Engineer: The target is a putative polyglutamine synthesis accessory protein from Actinomycetes, possibly one domain of it: MAYLPEVSAATAGALAERIAGTVRPADLVVVSVHWGSNWGHEVPDEHVEFAHALVDAGVHVVHGHSSHHPRPVERYRGRLILYGCGDLIDDYEGIGGQETYRPELRLLHLPTLDAATGELRRLRLVPVRMRRMRLQPATPAEAGWLADLLDALGRPSGTRFIRTPEGVLTLR

The starting minibinder has 76 residues: MRVGVFVFRFRPEDEDVVRDNDDDAVLLRAVRDDDTVTLAQAFIASRRNRRAENFDELIDERLREFRREVDEDRRR

Where do they meet?

Analyst: Binder strand 1 pairs with the target's backbone from Leu28 to His34, and strand 4 with the stretch from His109 to Leu113. The binder's helix lies against target Leu88, Leu108 and Leu110 and forms salt bridges with target Arg122 and Arg124. All structures and binding outcomes here are computational estimates, and none has been measured.

Engineer: What does valine 7 to alanine do in the binder's strand 1?

Analyst: Predicted binding is about the same, so the starting design stays. Alanine still reaches target Ile19, which suggests a methyl group suffices there.

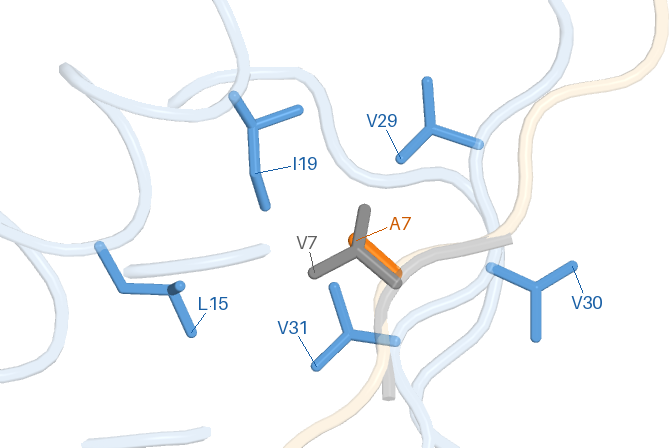
Valine 7 to alanine, with the old side chain gray, the new one orange, and target residues including Leu15 and Ile19 blue. Here and below, any dashes link polar atoms that lie close in one sampled model; the text follows the consensus of the predictions, so the two can differ.

Engineer: And arginine 51 to asparagine, in a loop?

Analyst: Expected affinity hardly moves, and the edit is dropped. Both side chains only graze target Met133, so there is probably little to lose.

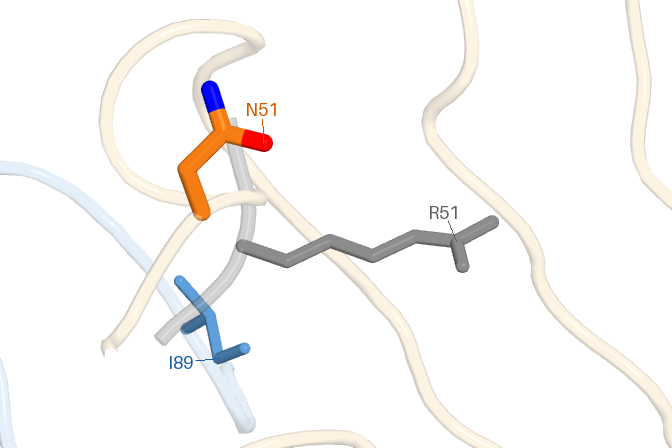
Arginine 51 to asparagine, beside target Ile89.

Engineer: How about phenylalanine 6 to methionine in strand 1, valine 37 to isoleucine in strand 4, and alanine 52 to leucine in a loop?

Analyst: Predicted binding is essentially unchanged, so none is kept. Both strand positions retain their backbone hydrogen bonds. Binder Ile37 trades target Ala115 for packing against Leu113, while binder Leu52 gains target Ile89 and Met133 but loses Arg134. These exchanges may balance out.

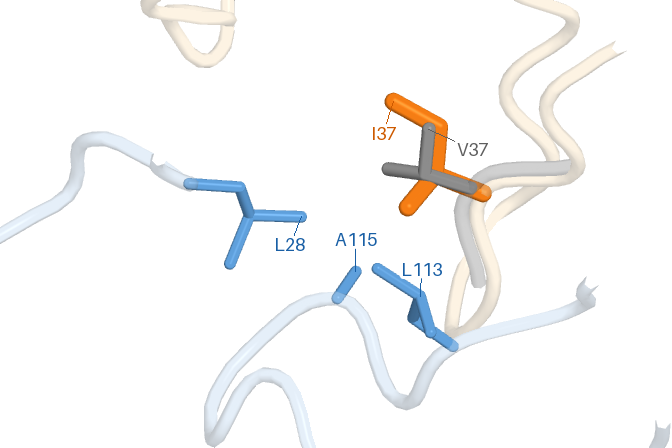
Valine 37 to isoleucine, among target Leu28, Leu113 and Ala115.

Engineer: What about glycine 4 to tyrosine, in strand 1?

Analyst: Predicted binding is stronger, making this the best design so far. Glycine offers only a backbone hydrogen bond to target His34. Tyrosine keeps it, adds another bond to that histidine, and rests against target Met1, Tyr3 and His34, apparently filling unused space.

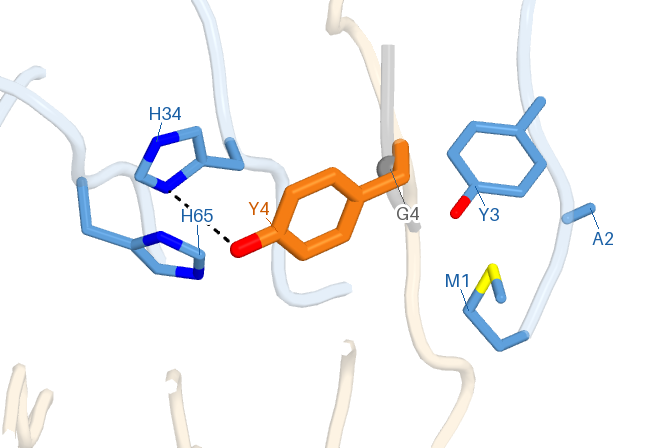
Glycine 4 to tyrosine, with target Met1, Tyr3 and His34.

Engineer: Take valine 5 to tyrosine in strand 1, with leucine 39 to lysine in strand 4.

Analyst: That is a large predicted loss, and both are discarded. Binder Val5 sits among target Leu4, Leu15, Val31 and Val33, and binder Leu39 against target Pro111. The variant cannot be placed reliably, so crowding by tyrosine or burial of lysine's charge are only possibilities.

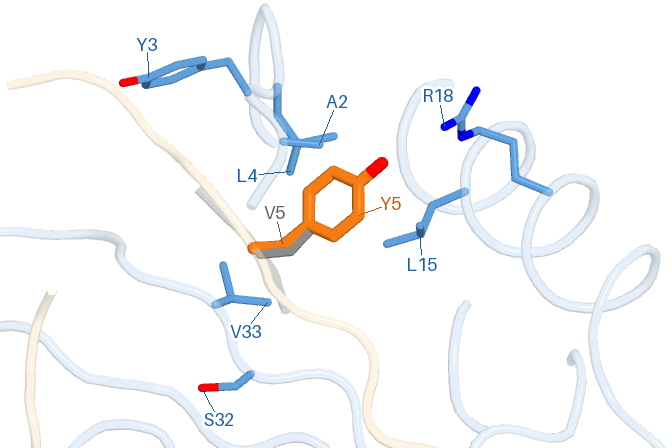
Valine 5 to tyrosine, near target Leu4, Leu15 and Val33.

Engineer: And arginine 9 to threonine, in strand 1?

Analyst: Predicted affinity holds level, and arginine stays. Threonine gives up a hydrogen bond to target Thr22 and contact with Val23, but meets target Asp27, perhaps compensating.

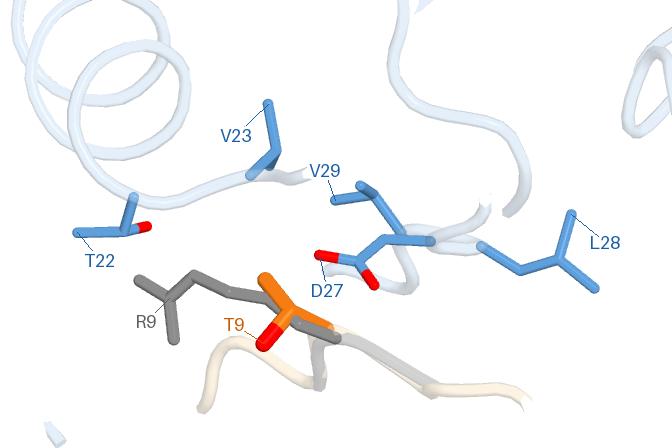
Arginine 9 to threonine, with target Thr22, Val23 and Asp27.

Engineer: What comes of leucine 39 to asparagine with arginine 51 to tryptophan?

Analyst: Predicted binding is much weaker, so neither is kept. Binder Asn39 holds the backbone bond to target Pro111 but loses leucine's packing, while binder Trp51 merely brushes target Ile89. Other contacts with that isoleucine disappear. Position 39 may need a nonpolar side chain, though either edit could be responsible.

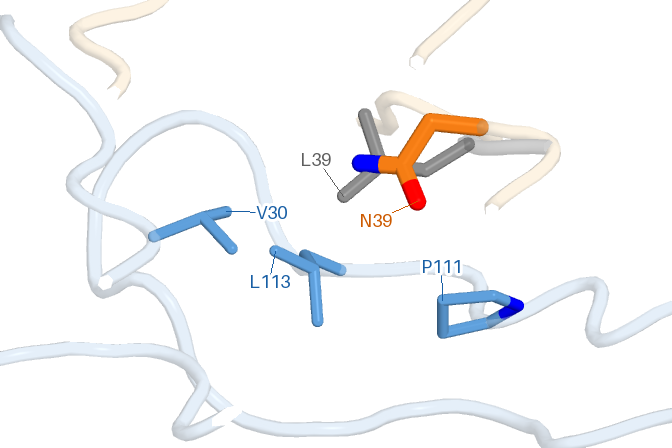
Leucine 39 to asparagine, near target Val30, Pro111 and Leu113.

Engineer: Consider valine 3 to serine in a loop, phenylalanine 8 to valine in strand 1, and phenylalanine 55 to alanine in the helix.

Analyst: Together they are expected to enhance affinity, and all enter the best design so far. Binder Ser3 exchanges target Val7 for Trp35. Binder Val8 loses packing against target Val30 and Ser32, and binder Ala55 loses target Leu88. New hydrogen bonds reach target Asp90 and Asp91, so smaller side chains may let the binder settle differently, but no single edit can take the credit.

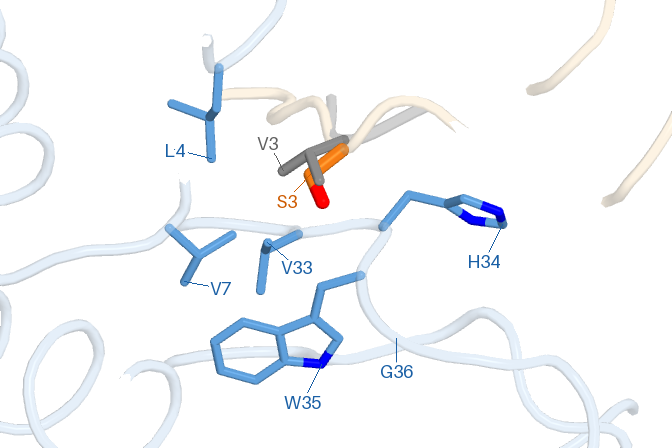
Valine 3 to serine, with target Leu4, Val7 and Trp35.

Engineer: What about glutamine 41 to lysine and alanine 42 to lysine, both in strand 4?

Analyst: They bring a predicted loss and are dropped. The lysines still meet target His63 and Ile89, respectively, but neighbouring binder residues lose packing against target His34 and Ile89. Adjacent positive charges may suit this largely nonpolar surface poorly.

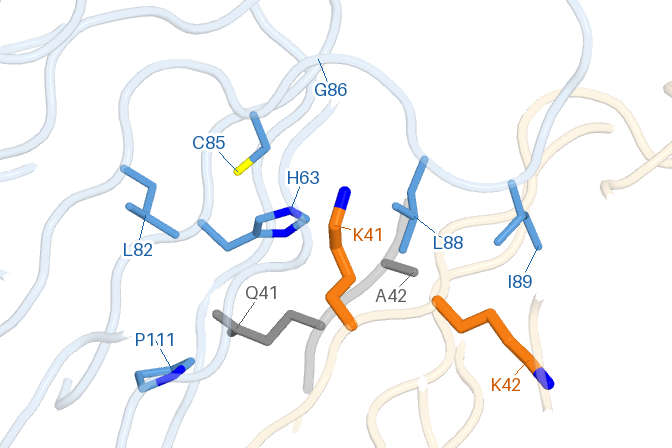
Glutamine 41 to lysine and alanine 42 to lysine, near target His63, Leu88 and Ile89.

Engineer: And tyrosine 4 to histidine?

Analyst: This is expected to reduce affinity, so tyrosine remains. Histidine touches the same target residues, Met1, Tyr3 and His34, so its own contacts don't explain the result. Packing lost elsewhere, at target Thr22, Leu28 and His34, may contribute.

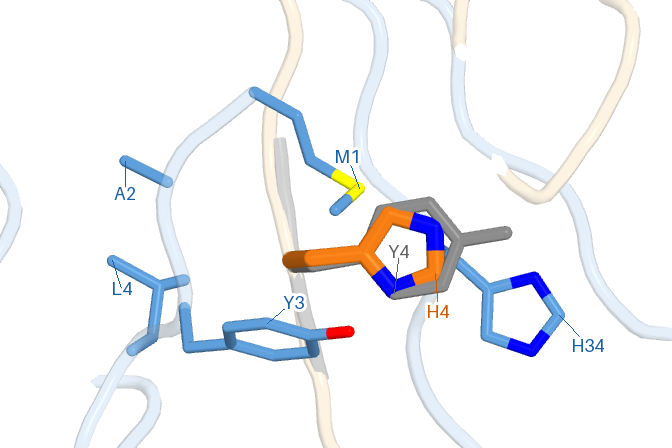
Tyrosine 4 to histidine, beside target Met1, Tyr3 and His34.

Engineer: Suppose we combine phenylalanine 10 to isoleucine in strand 1, threonine 36 to histidine in strand 4, and isoleucine 59 to alanine in the helix.

Analyst: Predicted binding is far weaker, and the variant is set aside. Binder Ile10 loses the ring's packing against target Leu28. Binder His36 still meets target Thr112 and Arg121, but the salt bridge from binder Asp35 to that arginine disappears. Position 59 makes scant contact either way. The lost packing and charge pairing are both plausible causes.

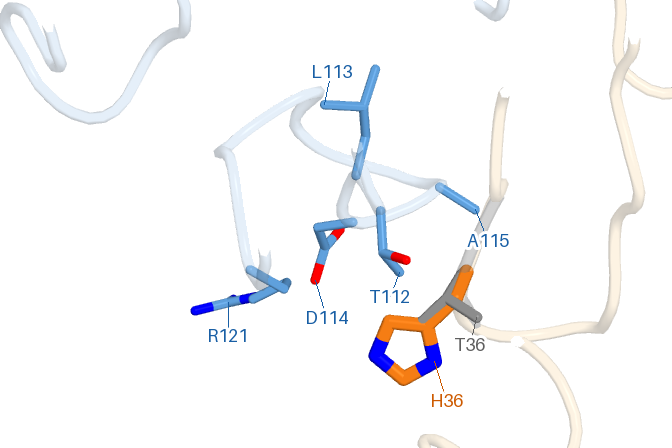
Threonine 36 to histidine, with target Thr112 and Arg121.

Engineer: How does tyrosine 4 to valine fare with glutamine 41 to phenylalanine?

Analyst: The pair gives a predicted loss, and neither carries forward. Binder Val4 no longer lies against target His34, while binder Phe41 adds target Val61, Leu82 and Pro111. Losing tyrosine may outweigh those additions, or phenylalanine may fit poorly.

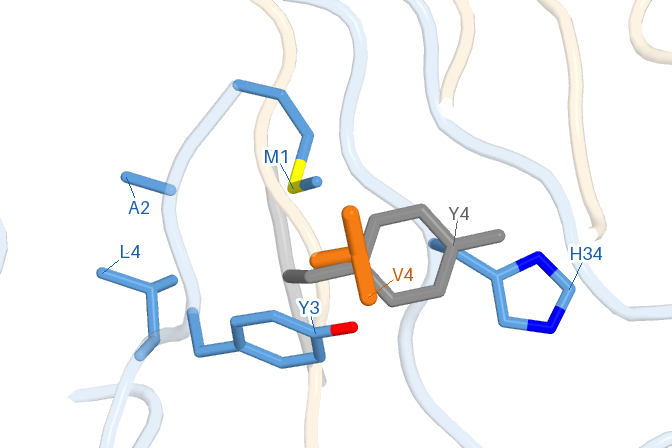
Tyrosine 4 to valine, near target Met1, Tyr3 and His34.

Engineer: What about threonine 38 to valine and phenylalanine 43 to threonine, in strand 4?

Analyst: A predicted gain makes this the best design so far. Binder Val38 gives up a hydrogen bond to target Thr112. Binder Thr43 loses target His34 but keeps His65, and forms backbone bonds with target Leu88 and Ile89. Threonine suits strands and may allow closer pairing, although the edits aren't tested separately.

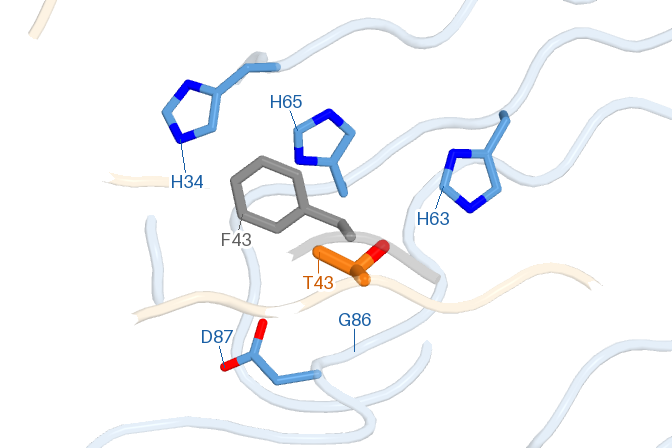
Phenylalanine 43 to threonine, with target His34, His63 and His65.

Engineer: And arginine 9 to tryptophan, alanine 40 to glutamine in strand 4, and leucine 58 to isoleucine in the helix?

Analyst: They are expected to reduce affinity sharply, so all are dropped. Binder Trp9 adds target Ile19 and Asp27 but loses the hydrogen bond to Thr22. Binder Gln40 brings a polar group against target Leu108 and Leu110, and binder Ile58 nearly loses target Leu135. The added bulk may disturb the fit, since a backbone bond to target Ile89 also goes.

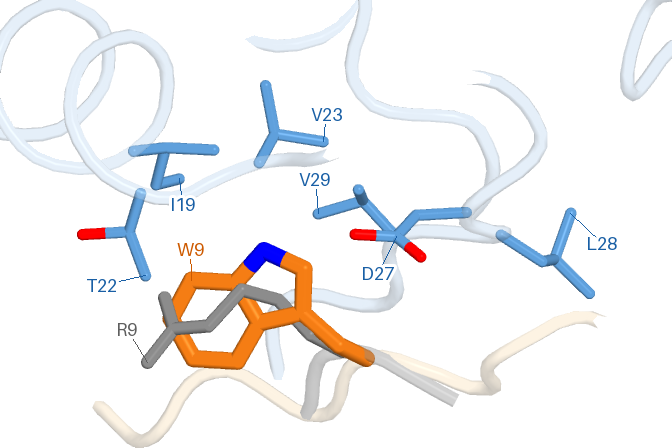
Arginine 9 to tryptophan, among target Ile19, Thr22, Val23 and Asp27.

Engineer: What happens with arginine 11 to tyrosine and glutamate 53 to tyrosine, both in loops, plus threonine 36 to serine?

Analyst: Predicted binding is weaker, and none is retained. Binder Tyr11 loses the salt bridge to target Asp27, and binder Ser36 loosens against target Thr112 and Arg121. New packing from binder Tyr53 onto target Ile89, Met130 and Met133 apparently fails to compensate.

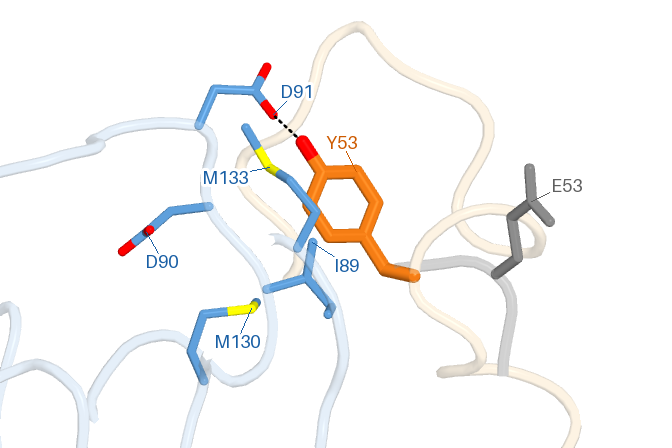
Glutamate 53 to tyrosine, near target Ile89, Met130 and Met133.

Engineer: And the loop edits aspartate 35 to leucine and arginine 50 to isoleucine?

Analyst: The predicted loss is large, so both are rejected. Binder Leu35 keeps its backbone bond to target Ala115 but cannot form the salt bridge to Arg121. Binder Ile50 only skims target Ile89 to Asp91 and Met133, where arginine has no lasting contact. The missing charge pair, or exposed nonpolar groups, could explain it.

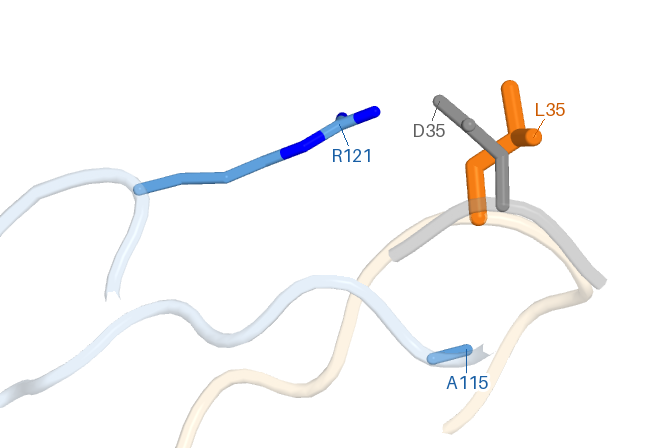
Aspartate 35 to leucine, beside target Ala115 and Arg121.

Engineer: Which design is best overall?

Analyst: The one carrying valine 3 to serine, glycine 4 to tyrosine, phenylalanine 8 to valine, threonine 38 to valine, phenylalanine 43 to threonine and phenylalanine 55 to alanine. Its predicted binding is far stronger than the starting design's, and its interface is modelled with confidence.

Its sequence is: MRSYVFVVRFRPEDEDVVRDNDDDAVLLRAVRDDDTVVLAQATIASRRNRRAENADELIDERLREFRREVDEDRRR

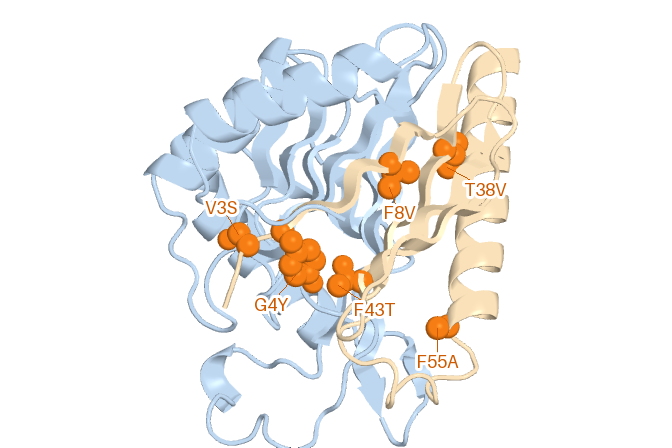
The final complex, with the target pale blue, the binder pale orange, and side chains that differ from the start as orange spheres.

Engineer: So what does this target want from a binder?

Analyst: The predictions favor two strands paired with the target's backbone, supported by a helix whose Leu58 and Phe66 cover nonpolar patches. Tyrosine at binder position 4, against target His34, is the only gain traced to a single edit. Smaller side chains at binder positions 3, 8 and 55 are favored as a group, as is Thr43 together with Val38.

Combined edits also suggest keeping binder Val5, Phe10 and Leu39 for nonpolar packing, and binder Asp35 and Arg11 for salt bridges to target Arg121 and Asp27. Binder positions 7, 9 and 51 tolerate the smaller residues tried. The predictions argue against polar residues at binder position 39, paired lysines at 41 and 42, and bulk that adds contacts at the cost of backbone pairing or salt bridges.